Side-chain changes in a minibinder against an LprI-like protein

The starting design was a helical minibinder of 87 residues, modelled with its first helix lying against the target, a lysozyme inhibitor LprI-like N-terminal domain-containing protein from Advenella kashmirensis. All structures and effects on binding described here were computed, not measured.

Target sequence: MVFAYPGNESYAATQGDMNQAANTDYKKADARLNKVYREVLNKLEASQKTDLKAAQNAWIQYRDLDCKFQSSGAQGGSIQAMLVAGCLTDKTKARADELNTLLQCQEGDVSCVTAP

Starting design: DDDDAALLAILLFRIYKKLFKAKNTGSDADIDEASDALIEIFSKAEDDEDEDILEYISQLEEFIADNPRLTRMFRRAARRVRRRRRQ

In silico complex, binder last:
Amino acid sequence: MVFAYPGNESYAATQGDMNQAANTDYKKADARLNKVYREVLNKLEASQKTDLKAAQNAWIQYRDLDCKFQSSGAQGGSIQAMLVAGCLTDKTKARADELNTLLQCQEGDVSCVTAP
Amino acid sequence: DDDDAALLAILLFRIYKKLFKAKNTGSDADIDEASDALIEIFSKAEDDEDEDILEYISQLEEFIADNPRLTRMFRRAARRVRRRRRQ
Repeated sequence: MVFAYPGNESYAATQGDMNQAANTDYKKADARLNKVYREVLNKLEASQKTDLKAAQNAWIQYRDLDCKFQSSGAQGGSIQAMLVAGCLTDKTKARADELNTLLQCQEGDVSCVTAP
Repeated sequence: DDDDAALLAILLFRIYKKLFKAKNTGSDADIDEASDALIEIFSKAEDDEDEDILEYISQLEEFIADNPRLTRMFRRAARRVRRRRRQ
């Protein structure tokens, strides 16, 4: 118990700062995903745009539900909200990376939907 | 420098995230990552003598109190920092 000290008396103030840090990370990840998503859309034909928009909407619903599920083991309240935001950030970064690969397609690659 | 509160919040958020991941997965790699993240807050406790930092460390220990492996890792990391920081 080398670090066991008197109980926490100001938990809410510290938690608020951590939640703000988590939200800032999420906003950065969200902005990057939106940028990559628009760039991919601009390379697609009309029917392909419709398909990507539907896929993205389904992915957003999946992300939100899965992060709620994965964070359900936390204590609730502000810590759970912070961990949900961290999960959303991680998945949003991964989705942006996934879509970014579509911007790297080589010409003539018939397996790549955005290939010129 | 004067953004110490903001930097501390980022550090604590990162630590909670890694502790929670290690708690969920139980993997050695995740436990090691959580241990590495704790080194920085333990170092601050030894350097700064800030009662708020000690309070945050207590909250982190409480967060993992139901997990014996993480509790052992937590205490081991704290002892390592103390030994390295002694005169």

On the binder's helix 1, A9, L12 and Y16 gathered around target M18, while F13 lay against target A22, M82 and G86. Further along, K17 formed a salt bridge with target D90, and F20 rested on target S71, G73, A74 and L83. From helix 3, Y56 touched target T14. Each design was made by changing binder residues in the best design so far.

The first design changed F to L at position 13 and A to L at position 45, and ranked far lower than the start. The binder could no longer be placed reliably. Because A45, in helix 2, had made no lasting target contact, loss of the F13 ring was a plausible cause, although the changes were not separated.

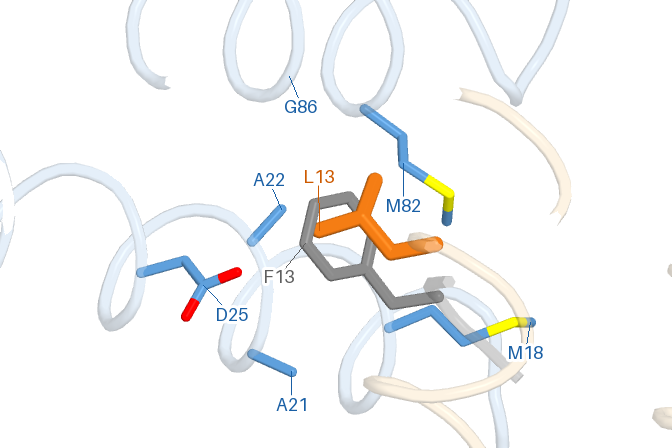
F to L at position 13 near target A22, M82 and G86, with the old side chain gray, the new one orange and target residues blue. Only one of the repeated predictions is pictured each time, with dashes for its possible hydrogen bonds; the description keeps to bonds found in a majority of the models.

With Y to Q at position 16 and F to W at position 42, predicted affinity decreased sharply. Again no dependable binding arrangement emerged. Glutamine removed the ring that had covered target M18 and M82, while a bulkier residue in helix 2 may have disturbed the binder's own packing.

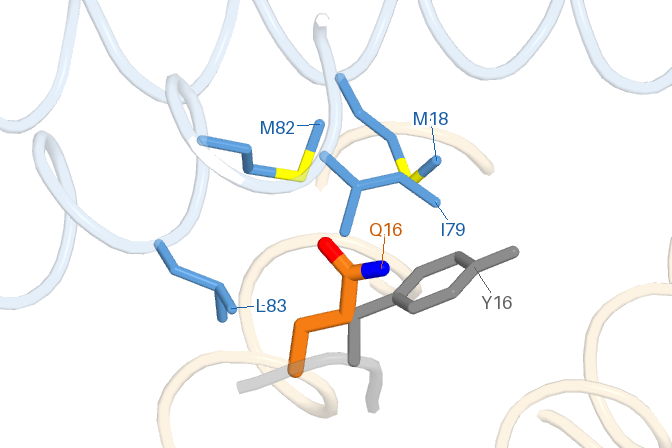
Y to Q at position 16 near target M18, I79, M82 and L83.

Changing F to V at position 13 and I to D at position 57 gave a poorer predicted binder. Valine touched target M18, A22 and M82 but did not reach G86, and the binder shifted. Position 57 stayed off the interface, though a charge in place of isoleucine may have unsettled helix 3.

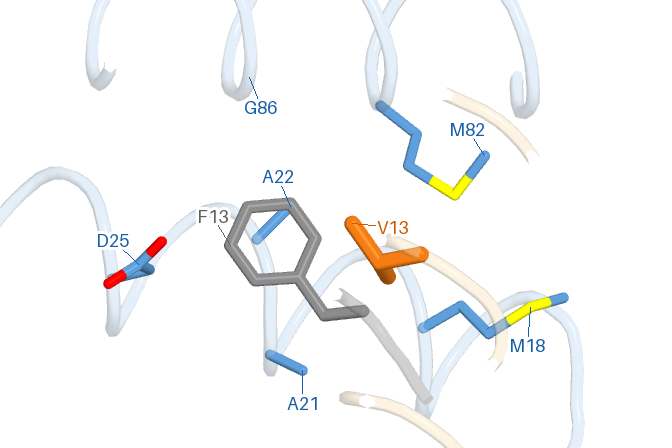
F to V at position 13 near target M18, A22, M82 and G86.

The next design changed A to R at position 5 and K to Y at position 17, and predicted affinity increased. Arginine reached target A13, where alanine had made no steady contact. Tyrosine replaced the salt bridge to target D90 with a hydrogen bond and laid its ring against L83, G86 and C87. The binder shifted, its K21 pairing with target D90 and its R14 with target D25, so it apparently gained packing without sacrificing charge pairing. Both changes were kept.

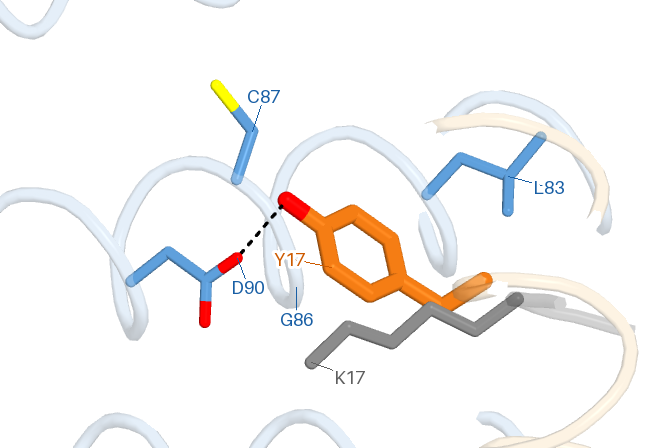
K to Y at position 17 near target L83, G86, C87 and D90.

A design with L to K at position 12 and Y to T at position 56 ranked lower than this new best. Lysine still touched target M18 and added a hydrogen bond to the backbone of target A13, but binder A9 lost M18. A charge probably suited the methionine's surroundings less well than leucine. In this arrangement, neither residue at position 56 engaged the target.

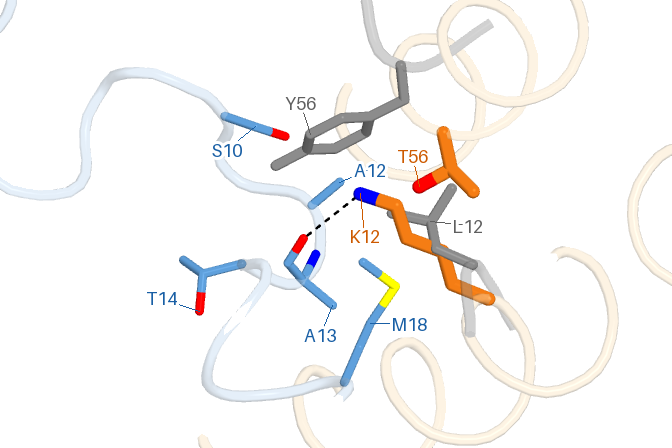
L to K at position 12 and Y to T at position 56 near target A13, T14 and M18.

Changing E to S at position 55 and Y to N at position 56 produced a better predicted binder, and both were carried forward. Unlike tyrosine, the short asparagine hydrogen-bonded to the backbone of target A13, and binder D52 settled against target A12. Position 55 made no steady contact before or after, so the gain plausibly came from asparagine fastening helix 3 to this target loop.

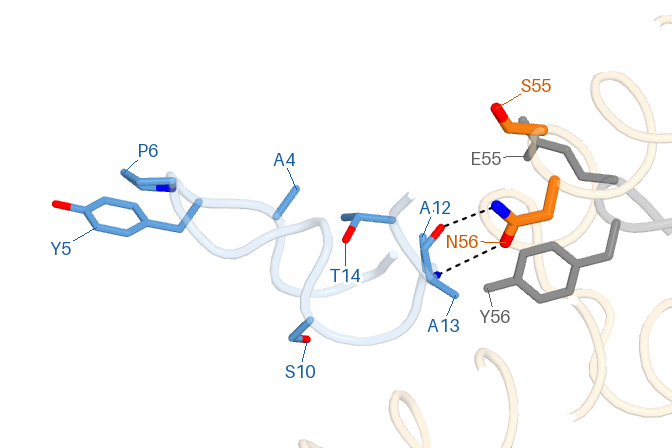
Y to N at position 56 and E to S at position 55 near target S10, A12, A13 and T14.

After A to L at position 9 and I to L at position 10, predicted affinity decreased. L9 added target Y11 and A13 to alanine's contacts, and position 10 moved from target A21 to D25. However, binder R5 lost the salt bridge it had by then formed with target D17, and binder R14 approached the like-charged target K93. These electrostatic costs may have outweighed the added packing.

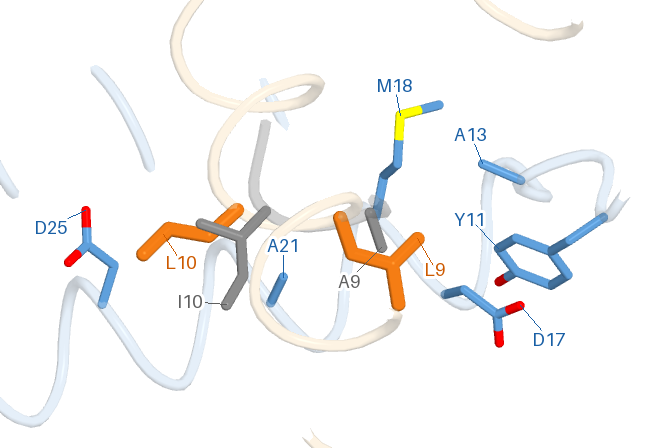
A to L at position 9 and I to L at position 10 near target D17, M18, A21 and D25.

The design combining R to H at position 14 and Y to H at position 17 ranked lower. The salt bridge to target D25 became a hydrogen bond, and H17 kept its bond to target D90 but lost L83 and C87. Histidine, smaller and mostly uncharged, seemed an incomplete substitute at either site.

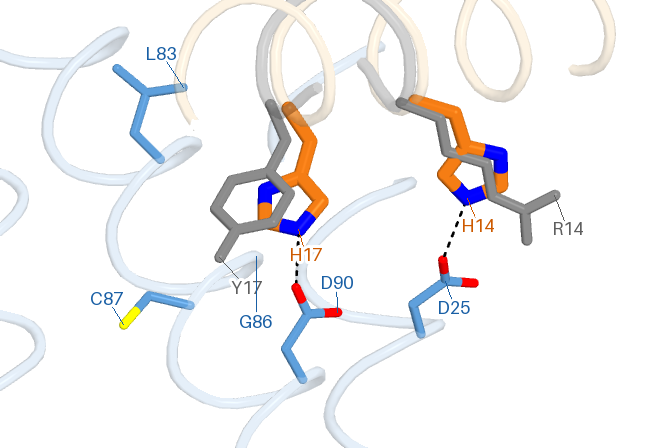
Y to H at position 17 and R to H at position 14 near target D25, L83, C87 and D90.

Changing R to A at position 5 and Y to K at position 17, both starting residues, gave a poorer predicted binder. Alanine only grazed the target loop and could not pair with target D17. Lysine restored a salt bridge to target D90 but gave up L83 and C87, again suggesting that this patch favored a broad ring.

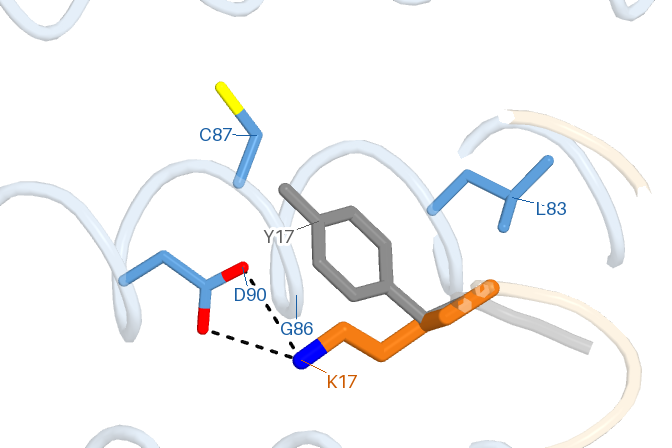
Y to K at position 17 near target L83, G86, C87 and D90.

With D to E at position 4 and D to S at position 50, predicted affinity was essentially unchanged, and neither change was kept. Position 4 made no lasting contact in either form, and D50, in a binder loop, had only brushed target Y11, so serine had little to lose.

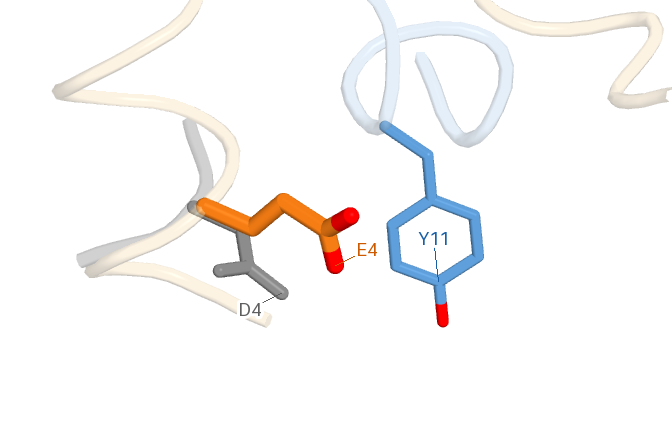
D to E at position 4, shown with target Y11.

The combination of R to D at position 5 and N to F at position 56 ranked far lower. Aspartate lost the salt bridge and would be expected to repel target D17. Phenylalanine reached target M18, but its side chain could not hydrogen-bond to the backbone of target A13. Both polar anchors thus disappeared together.

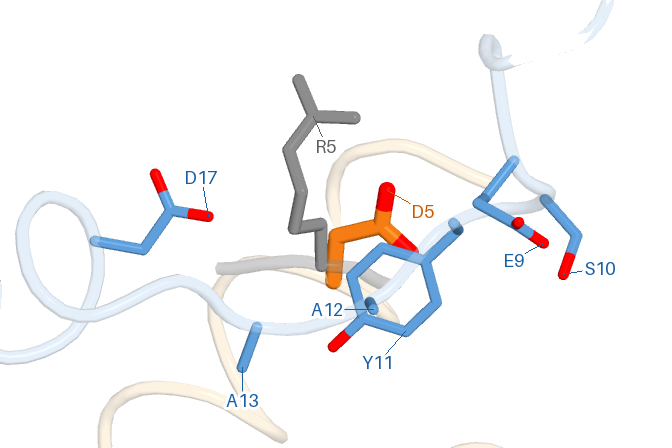
R to D at position 5, shown with target Y11, A12, A13 and D17.

Changing R to M at position 5 and K to V at position 44 decreased predicted affinity. Methionine lay along target Y11, A12 and A13 but had no charge to offer D17. Since position 44 remained away from the target, the result suggested that a long side chain alone could not replace arginine.

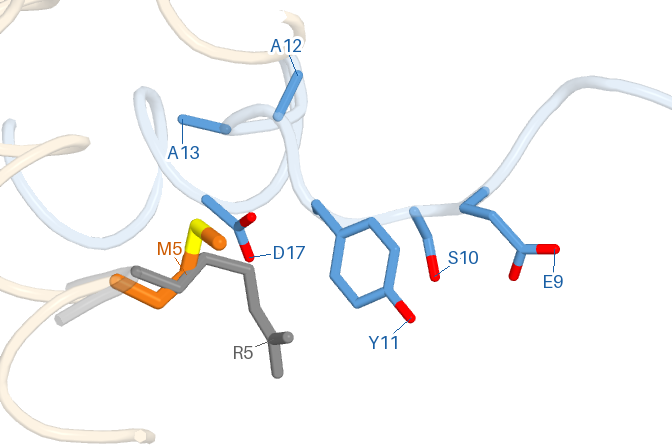
R to M at position 5 near target Y11, A12, A13 and D17.

The design with R to Y at position 5 and L to P at position 8 was a far poorer predicted binder. R5 had held target D17, and L8 had rested on target A12 and A13; neither replacement kept steady contact, and the binder moved. Proline, lacking a backbone amide hydrogen, may also have distorted helix 1.

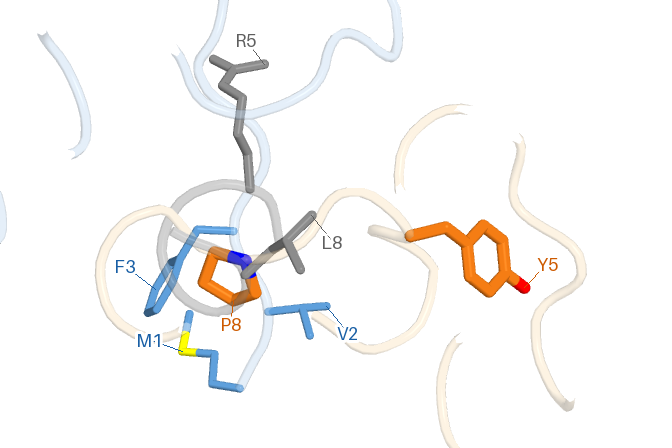
R to Y at position 5 and L to P at position 8, with the old binder laid onto the new pose and target M1, V2 and F3 drawn.

With R to I at position 14 and F to M at position 20, the design ranked lower. Isoleucine gave up the salt bridge to target D25, while methionine retained target Q70, S71 and L83 but lost A74. Binder F13 also withdrew from target M18 and D25. A new hydrogen bond from binder N24 to target Q70 apparently did not compensate.

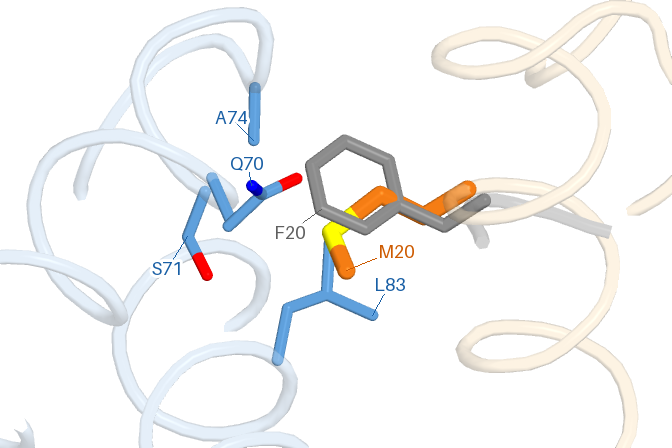
F to M at position 20 near target Q70, S71, A74 and L83.

Changing I to A at position 10 and F to Y at position 13 increased predicted affinity, making this the best design so far. Tyrosine kept the ring against target M18, A22 and M82, exchanged G86 for A21, and added a hydrogen bond to target D25. Alanine largely vacated target A21 and may have made room for it. The hydroxyl seemed well suited to a hydrophobic patch with an acidic edge, though neither change was tested alone.

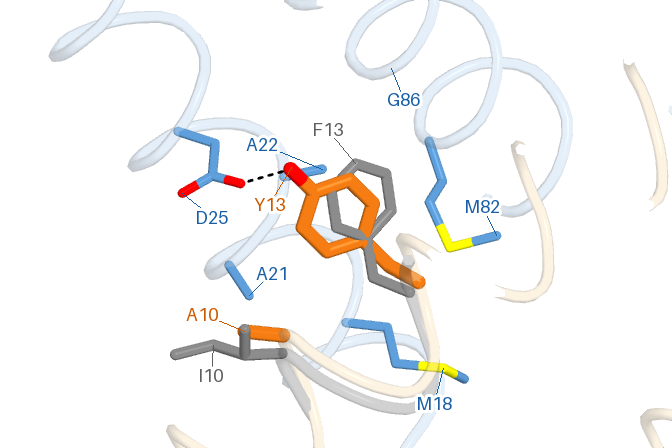
F to Y at position 13 and I to A at position 10 near target M18, A21, D25 and M82.

A design carrying L to E at position 8 and Y to I at position 16 ranked lower. Glutamate still lay on target A12 and A13, but isoleucine fell short of target I79. The salt bridge from binder R5 and the bond from binder N56 to target A13 also disappeared, perhaps because the new acid competed for arginine and disturbed the fit against the loop.

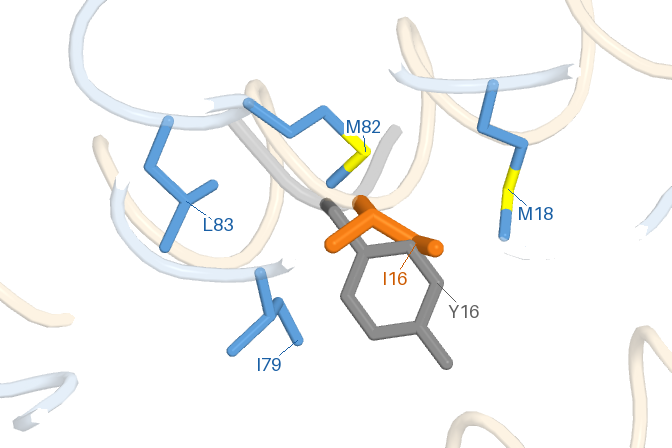
Y to I at position 16 near target M18, I79, M82 and L83.

Changing L to F at position 8 and Q to R at position 59 left predicted affinity about the same, and neither was retained. Position 8 traded target A13 for Y11, which position 59 released. Binder I53 took over from D52 on target Y11 and A12, and binder D50 bonded to target S10, so gains and losses apparently balanced.

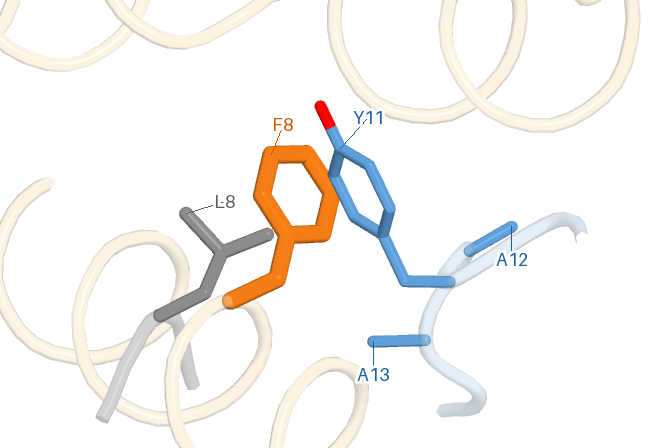
L to F at position 8 near target Y11, A12 and A13.

The design with R to K at position 14 and D to S at position 52 ranked about level with the best design so far and was not adopted. Lysine preserved the salt bridge to target D25, and serine, like aspartate, lay against target S10, Y11 and A12.

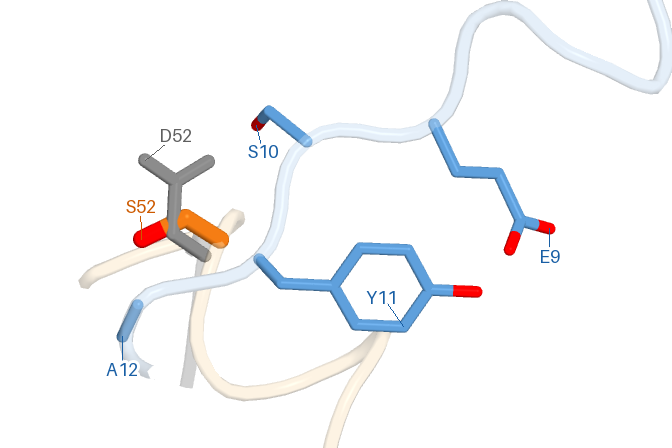
D to S at position 52 near target S10, Y11 and A12.

The best design overall carried R5, A10, Y13, Y17, S55 and N56 in place of the starting residues. It ranked far higher than the start, and its interface was predicted with confidence.

Final design: DDDDRALLAALLYRIYYKLFKAKNTGSDADIDEASDALIEIFSKAEDDEDEDILSNISQLEEFIADNPRLTRMFRRAARRVRRRRRQ

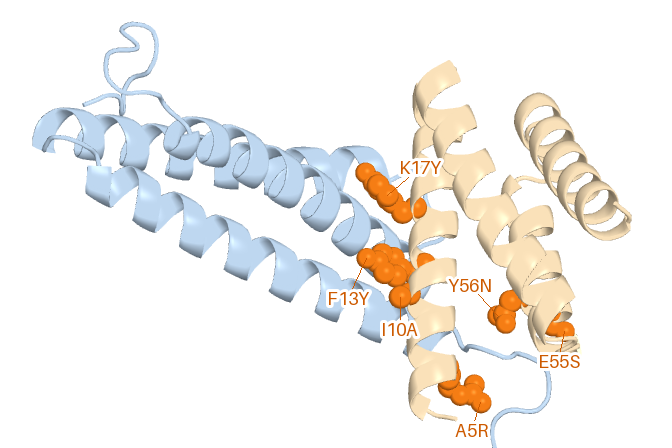
The final complex, with the target pale blue, the binder pale orange and side chains that differ from the start as orange spheres.

The predictions favored a binder whose first helix presented aromatic rings at positions 13, 16, 17 and 20 to the target surface around M18, I79, M82 and L83. Tyrosines at positions 13 and 17 combined this packing with hydrogen bonds to target D25 and D90, while a small residue at position 9 and leucine at position 12 suited target M18. Positive side chains at positions 5, 14 and 21 paired with target D17, D25 and D90 respectively, with lysine apparently as suitable as arginine at position 14. On helix 3, asparagine at position 56 held the backbone of target A12 and A13, and the nearby positions 52 and 59 tolerated change.

Because changes came in pairs, these individual preferences remained inferences. Taken together, the predictions weighed against replacing the rings with smaller or non-aromatic side chains, removing or reversing the positive charges, crowding position 9, placing a charge against target M18, and introducing proline into the binding helix.